Student: The target is a thioredoxin-dependent peroxiredoxin from Spirochaetota: MLSLGSSAPSVPVTDDQDNTVTLQDYSGRNVVVYAYPKDDTPGCTAEACSFRDQSSAIAQAGAIVLGVSPDTPASHRKFKEKYNLNFTLLSDPEHRLLEALGAWGEKTSYGKTSIGVLRSTFIFNPQGILIKSWPKVSPQSHGEEIATFLQEA

The starting minibinder is: SIKVTKIYNFQGEELTITFERREDIENEYAGEVMVLEIKDKDGNEIDIFDDLPFDEEDFHKFMKKIMKEVKKEIEEYLNQ

Backbone model:
């Protein structure tokens, strides 16, 4: 995982409107970046919907939300339309941003091993400095957890 | 190695699960019961990492329970 106090990685990715961006393009506000494995799966949908449901609280705390997955921008647009998601999803199909965050790696369950996205969340301050991370995330209510953290920070 | 395949009903879904106990003493996993594969009723592999179609906590509790039962079953078989 990226260490607290590190600068946001300068890795170019594509947003859900086919624009090339970096995390620095969002500087000036607290930025919540959450990494998730795949659009339109039960866990990832629950996580995205939790952020959607908390969008007003997060915005009032002066923050924006960015989701990151290997899915294409077209997949992200369909996912956003299907569940009325109101925040930006970033496409990282070569997992370069995910690797720079430390959100790409080996995971093991019940003796099976895979390499992929490690569900995690990062908060960068307005100067693009990492101030908090969740290396492991349970997707249900995670948006509420983030909103609570931002209100109490 | 010993392989055991069982069929379960979990939350209305039929799951065919194959467990494996490795017997190779030089393997760091020797003697552990591990999941080899999980298939739905149509024979498609269920992706437990990136595409799990169930609530993760419910599924984890279910898996812990059945792995304990299978481990006991294999041990009883080996002690005959």
């Amino acid at each position: 995982m990226l260490s607290l106090g590190s600068s946001a990685p300068s890795v170019p990715v594509t947003d859900d409107q086919d624009n090339t961006v970096t995390l620095q393009d969002y500087s000036g506000r607290n930025v919540v970046v959450y990494a998730y494995p795949k659009d339109d799966t039960p866990g990832c949908t629950a996580e995205a919907c939790s952020f959607r449901d908390q969008s007003s609280a997060i915005a009032q705390a002066g923050a924006i939300v960015l989701g990151v997955s290997p899915d294409t921008p077209a997949s992200h647009r369909k996912f956003k339309e299907k569940y009325n998601l109101n925040f930006t999803l970033l496409s990282d199909p070569e997992h370069r941003l995910l690797e720079a965050l430390g959100a790409w790696g080996e995971k093991t369950s019940y003796g099976k091993t895979s390499i992929g996205v490690l569900r995690s969340t990062f908060i960068f301050n307005p100067q693009g400095i990492l101030i908090k991370s969740w290396p492991k995330v349970s997707p249900q209510s995670h948006g509420e957890e983030i909103a609570t953290f931002l209100q109490e920070a | 190695s010993i392989k055991v395949t069982k069929i379960y009903n979990f939350q209305g879904e039929e799951l065919t699960i194959t467990f494996e106990r490795r017997e190779d003493i030089e393997n760091e996993y020797a003697g552990e019961v591990m999941v080899l594969e999980i298939k739905d009723k149509d024979g498609n592999e269920i992706d437990i990492f990136d595409d799990l179609p169930f609530d993760e906590e419910d599924f984890h509790k279910f898996m812990k329970k059945i792995m304990k039962e299978v481990k006991k079953e294999i041990e009883e078989y080996l002690n005959q």

Tutor: All the structures and effects we discuss come from computation, and none from experiment.

Student: In the first round, what consequence does E45V+F49M+E57A in the binder have for binding?

Tutor: Binding is predicted to become weaker, with no reliable placement on the target. In the starting binder, E45 forms a salt bridge with target K112, F49 lies against the target's K107 to S109 and K112 to S114, and E57 only grazes target S138. Losing the charge pair or the aromatic ring could matter, but their effects cannot be separated.

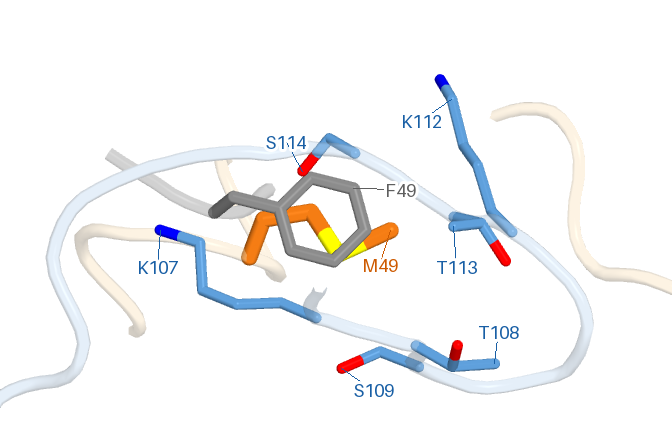
F49M beside target K107 to S109 and K112 to S114, with the old side chain gray, the new one orange and target residues blue. In every panel, a dashed line is a polar contact in that particular model; the text follows the consensus of the predictions, so the two can differ.

Student: What does I48E+D51L+M67Y do to binding?

Tutor: It weakens predicted binding and leaves the pose uncertain. Binder I48 rests against target S109, Y110 and K112, D51 pairs with target K38, and M67 touches target Y110. The substitutions put charge into a nonpolar contact, remove a salt bridge and add bulk, and any of these might be responsible.

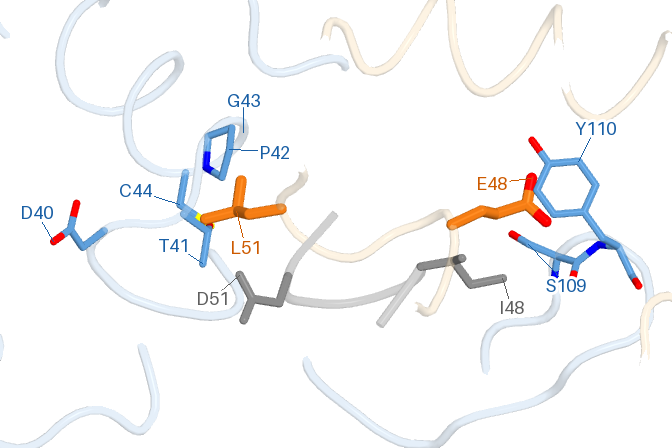
D51L and I48E laid onto the earlier pose, near target D40 to C44, S109 and Y110.

Student: For the E56F variant, which way does any change in binding go?

Tutor: Downward: modelled binding deteriorates, and no clear pose emerges. E56, in the binder's first helix, forms a salt bridge with target R119 and touches P139. Phenylalanine cannot supply that negative charge, which probably matters in this arrangement.

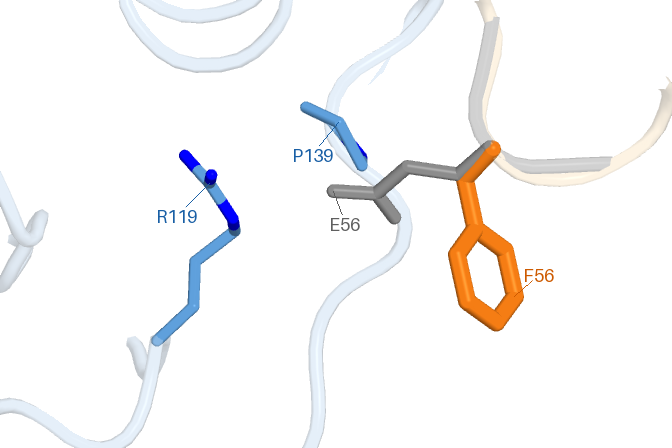
E56F laid onto the earlier pose, with target R119 and P139.

Student: Would the binder bind better or worse after M63K?

Tutor: Much worse, the prediction says, and it cannot be placed with confidence. M63, on the same helix, lies against the ring of target Y110. Lysine is similarly long, but its charged tip is probably costly in a nonpolar contact. The starting design remains the running best.

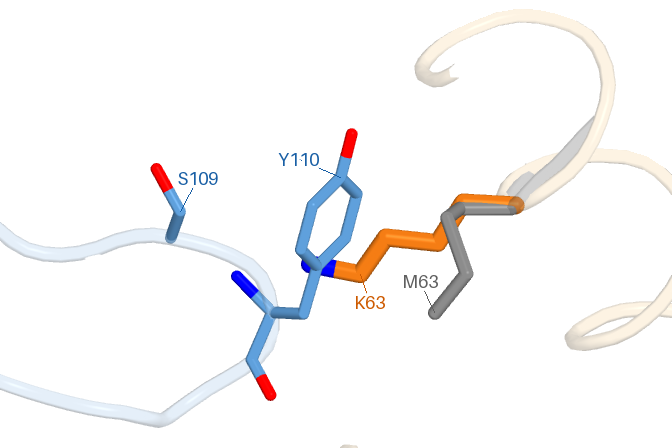
M63K laid onto the earlier pose, with target S109 and Y110.

Student: What consequence does I48M have for binding?

Tutor: Predicted binding becomes stronger, making this the running best. In the binder's loop, M48 keeps isoleucine's contacts with target S109, Y110 and K112 and adds a backbone hydrogen bond to S109. The pose shifts: binder D50 gains a backbone hydrogen bond to target R119, while D51 hydrogen-bonds to target T41 and touches P42. The salt bridges of binder E45, D51 and E56 disappear. Perhaps the flexible, unbranched methionine lets the loop settle better.

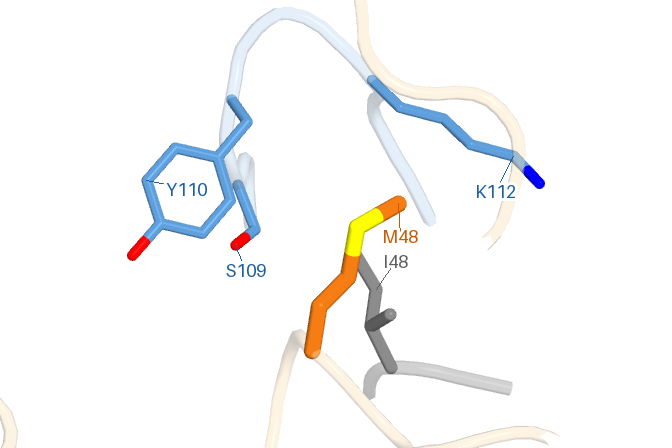
I48M with target S109, Y110 and K112.

Student: What does F49W do to that design's binding?

Tutor: It greatly weakens predicted binding, leaving no dependable pose. Binder F49 fits along the target stretch from K107 to S114. Tryptophan is also aromatic, but its larger ring system may not be accommodated with the loop as it stands.

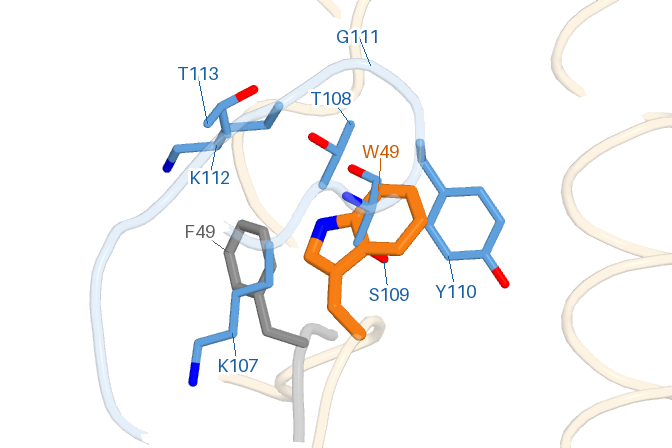
F49W laid onto the earlier pose, with target K107 to T113.

Student: For N9E+F49W+D50F, what is the direction of any change?

Tutor: Upward: computed binding improves, and all these substitutions enter the running best. Binder W49 keeps most of phenylalanine's contacts, adds a backbone hydrogen bond to target K107 and hydrogen-bonds to the backbone of K112. Binder F50 gives up aspartate's salt bridge with target K107 and its bond to R119, but spreads over P37, K107, S114, I115, G116 and L118. Binder D51 now pairs with target R119 and touches P37, leaving P42 and G43, and M48 loses target K112.

Position 9, in the binder's first strand, has no steady contact either way. Since F49W alone fares badly, I suspect it depends on F50 covering that largely nonpolar patch, though this round cannot assign credit.

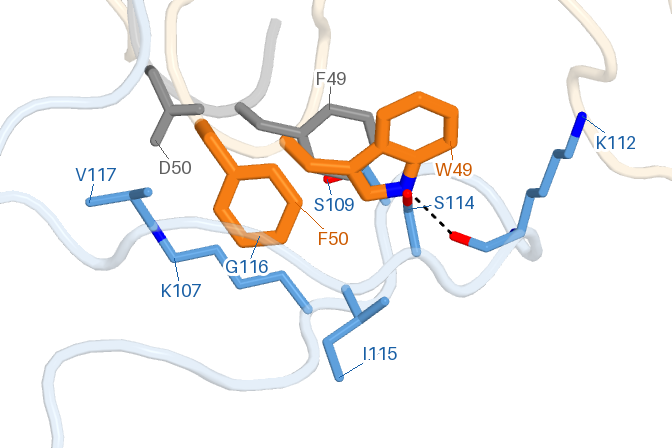
F49W and D50F with target K107, S109, K112 and S114 to V117.

Student: Would it bind better or worse after L36V?

Tutor: Far worse, apparently, with no trustworthy pose predicted. L36, in the binder's third strand, makes a backbone hydrogen bond to target K112. Valine could make that bond too and generally suits strands, so the contacts do not explain the drop.

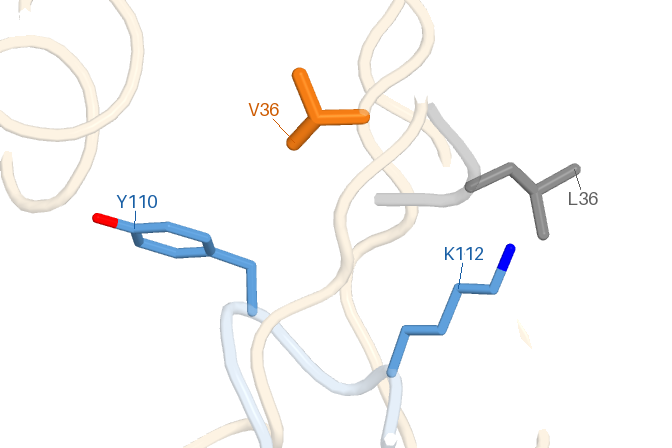
L36V laid onto the earlier pose, with target Y110 and K112.

Student: What consequence does L36K+W49L+D51V have?

Tutor: Binding is expected to become much weaker, and the placement is unresolved. Binder K36 would bring a positive charge near target K112, L49 lacks tryptophan's broad ring, and V51 cannot keep aspartate's polar links to target T41 and R119. Each is a plausible cause.

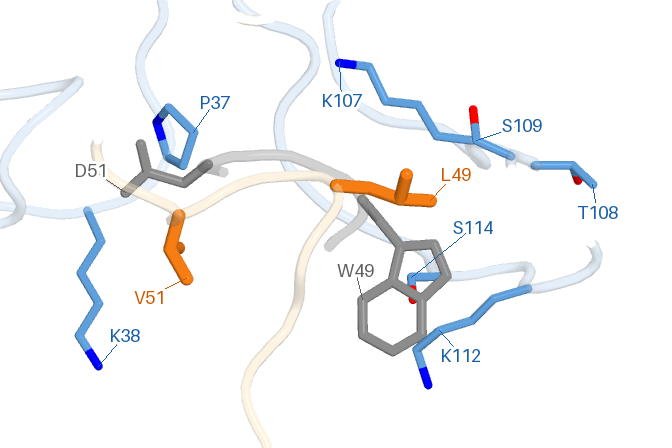
W49L and D51V with target P37, K38, K107 to S109, K112 and S114.

Student: What does F50D, restoring the original residue, do to binding?

Tutor: It sharply weakens modelled binding, and the pose becomes doubtful. This isolates binder position 50: with E9 and W49 present, phenylalanine is strongly preferred. A small, charged aspartate presumably cannot replace its cover of target P37, I115 and L118, even though it could pair with K107.

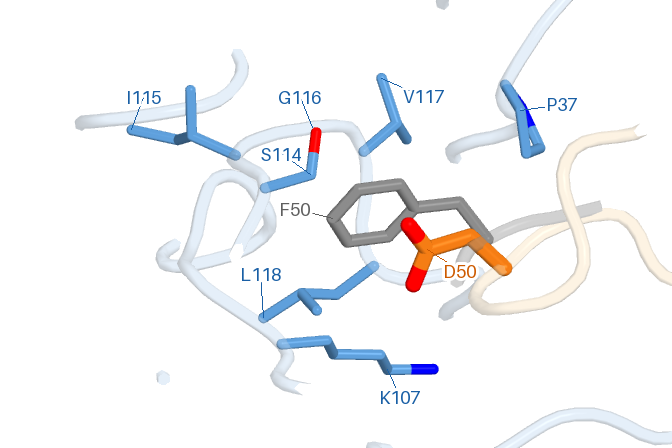
F50D laid onto the earlier pose, with target P37, K107 and S114 to L118.

Student: For the F59L variant, which way does binding move, if at all?

Tutor: Steeply downward in the prediction, with no settled pose. F59, in the binder's first helix, leans against target Y110. Leucine is still hydrophobic, which suggests that the size or flatness of the ring matters, either for that contact or for the binder's own core.

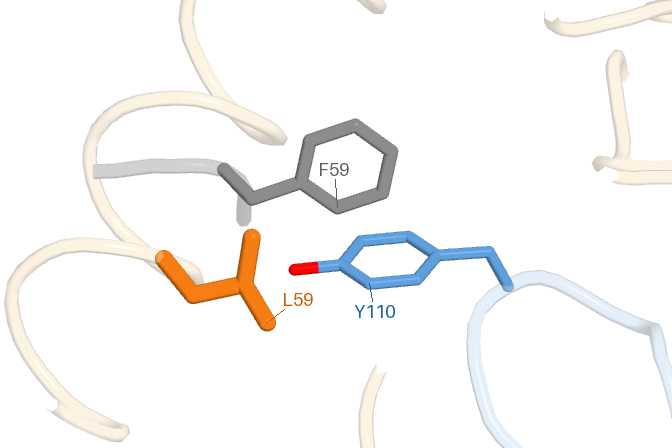
F59L with target Y110.

Student: Would the binder do better or worse after L36E?

Tutor: Better, by prediction, so E36 joins the running best. It keeps the backbone hydrogen bond to target K112 and adds a salt bridge with that lysine, while binder M67 regains contact with target Y110. Complementary charge is the likely benefit.

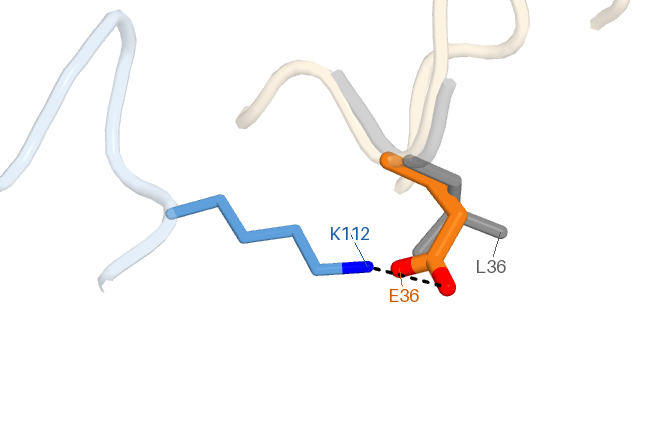
L36E with target K112.

Student: What consequence does E36A+W49F+F50D have?

Tutor: Predicted binding becomes far weaker, without a credible pose. The binder gives up the charge that pairs with target K112, the tryptophan that can hydrogen-bond to K112's backbone, and the ring covering target I115 and L118. F50D is already harmful alone, so we learn little about the other substitutions.

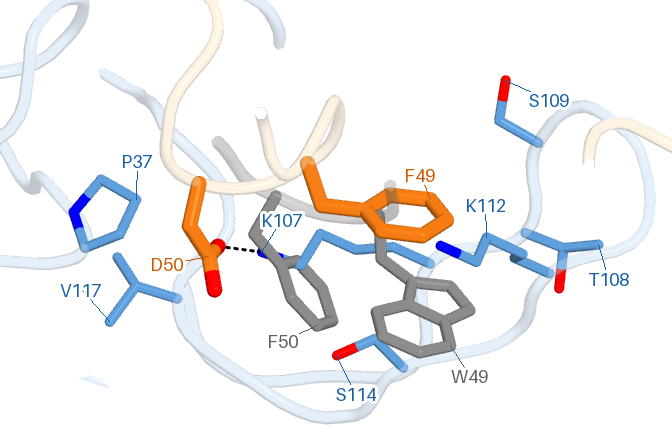
W49F and F50D with target P37, K107 to S109, K112, S114 and V117.

Student: What does D51K do to binding?

Tutor: It weakens computed binding severely, and the binder's position is uncertain. D51, in the binder's loop, touches target P37, hydrogen-bonds to T41 and forms a salt bridge with R119. Lysine is longer and oppositely charged, so it probably fits poorly and is repelled by the arginine.

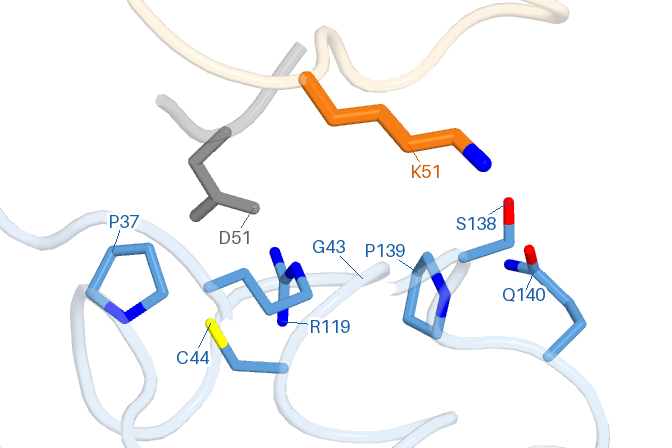
D51K laid onto the earlier pose, with target P37, G43, C44, R119 and S138 to Q140.

Student: For M63I, what is the direction of any change?

Tutor: Downward: predicted binding deteriorates a great deal. Binder I63 still touches target Y110, but binder M67 loses that contact, while M48 picks up target K112. Branched isoleucine may disturb how the helix meets the tyrosine, although such modest changes hardly explain so large a drop. Together with M63K, this suggests that both shape and nonpolar character count.

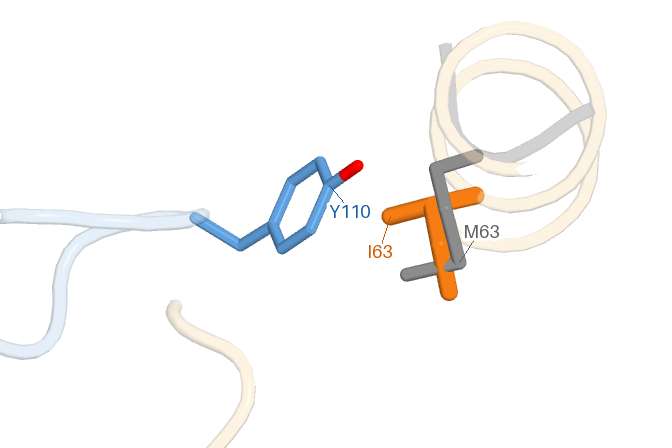
M63I with target Y110.

Student: Would binding be better or worse after W49A+F50Y+F59Y?

Tutor: Much worse, according to the model, which finds no convincing arrangement. Binder A49 removes the ring lying along target K107 to S109. The tyrosines add hydroxyls where binder F50 meets target I115 and L118 and where F59 meets target Y110. The lost ring could dominate, but neither tyrosine is tried alone.

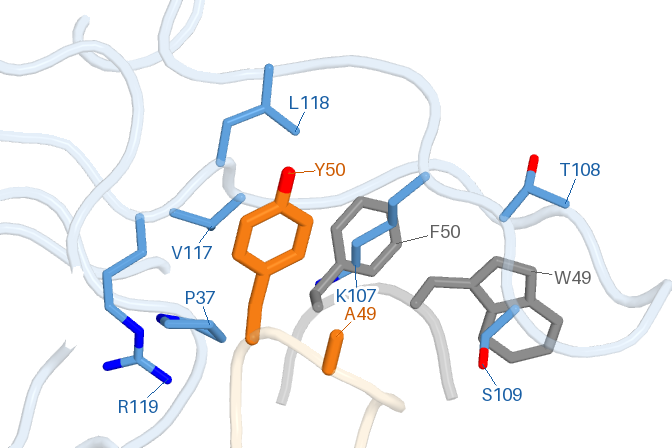
F50Y and W49A with target P37, K107 to S109 and V117 to R119.

Student: What consequence does E36M have?

Tutor: Binding is predicted to become much weaker. Binder M36 keeps the backbone hydrogen bond and rests against target K112, but the salt bridge is gone. As with leucine, a neutral side chain falls short of glutamate, which supports charge pairing as the advantage.

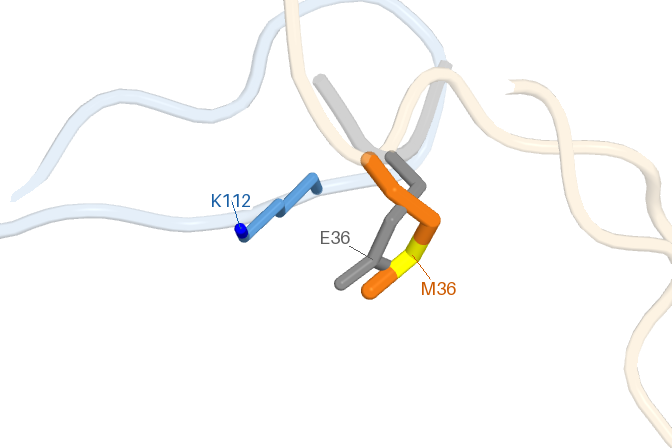
E36M with target K112.

Student: What does D51E do to binding?

Tutor: It greatly weakens expected binding and leaves the pose in doubt. Glutamate keeps the charge but is one carbon longer. I infer that binder position 51 needs aspartate's short reach to engage target T41 and R119 together.

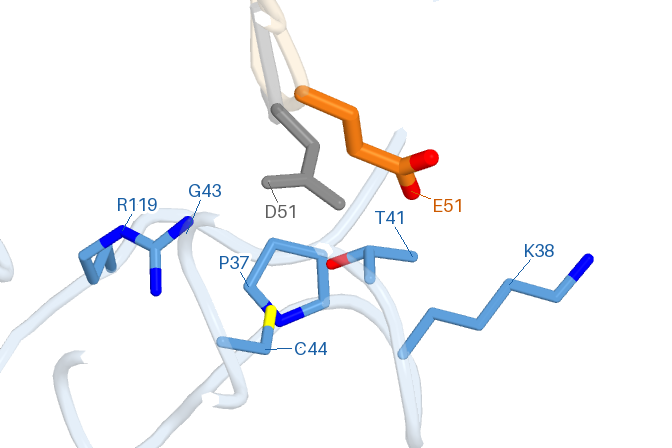
D51E laid onto the earlier pose, with target P37, K38, T41, G43, C44 and R119.

Student: For the D51P variant, which way does any change go?

Tutor: Far downward in the prediction, again with no secure placement. Proline has no side-chain group to bond with target T41 or R119, and it constrains the binder's loop. This fits the idea that the site wants a short acidic residue.

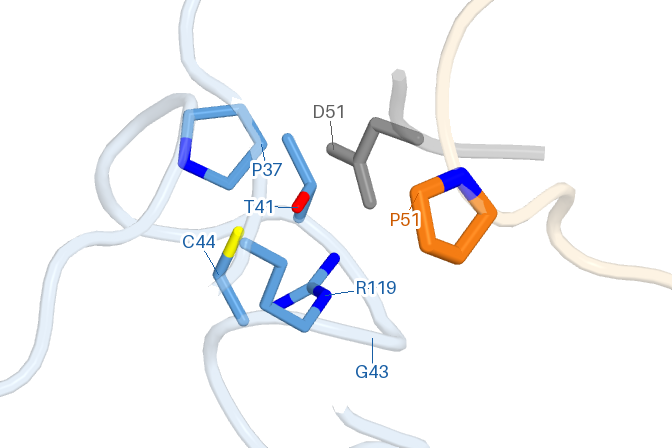
D51P laid onto the earlier pose, with target P37, T41, G43, C44 and R119.

Student: Which design is best overall?

Tutor: The one carrying N9E+L36E+I48M+F49W+D50F. It has a confidently modelled interface and is predicted to bind far better than the start: SIKVTKIYEFQGEELTITFERREDIENEYAGEVMVEEIKDKDGNEIDMWFDLPFDEEDFHKFMKKIMKEVKKEIEEYLNQ

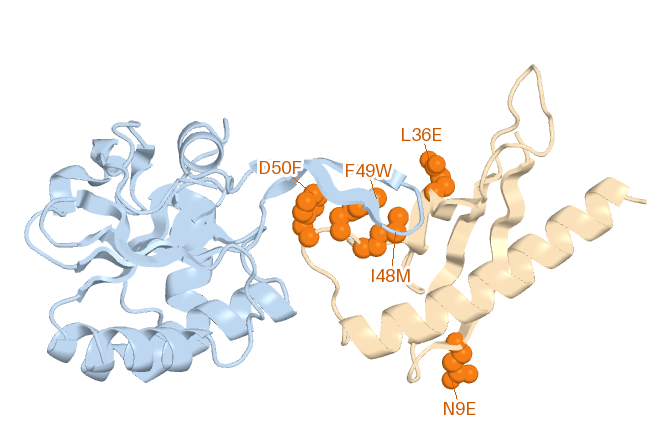
The whole final complex, with the target pale blue, the binder pale orange and side chains that differ from the start as orange spheres.

Student: So what does this target want from a binder?

Tutor: The predictions favor a binder that grips the target's K107 to R119 stretch with a strand, a loop and a helix.

In the strand, binder M34 touches target G111 and K112, V35 makes a backbone-to-backbone hydrogen bond with target Y110, and position 36 does best with glutamate facing K112. Leucine, methionine and valine there all do worse.

In the loop, the predictions favor flexible M48 against target S109, aromatic F50 over target I115 and L118, and short, acidic D51 between target T41 and R119. W49 fits along target K107 to S114, but is favored only in designs that also carry F50. Avoid aspartate at 50 beside that tryptophan, and avoid lengthening, reversing or removing the acid at 51.

In the helix, binder F59, M63 and M67 give target Y110 a nonpolar surface to rest on. The predictions favor keeping the ring at 59 and avoiding charge or branching at 63. Even conservative substitutions can be costly in these models, so a side chain needs the appropriate shape as well as the appropriate chemistry.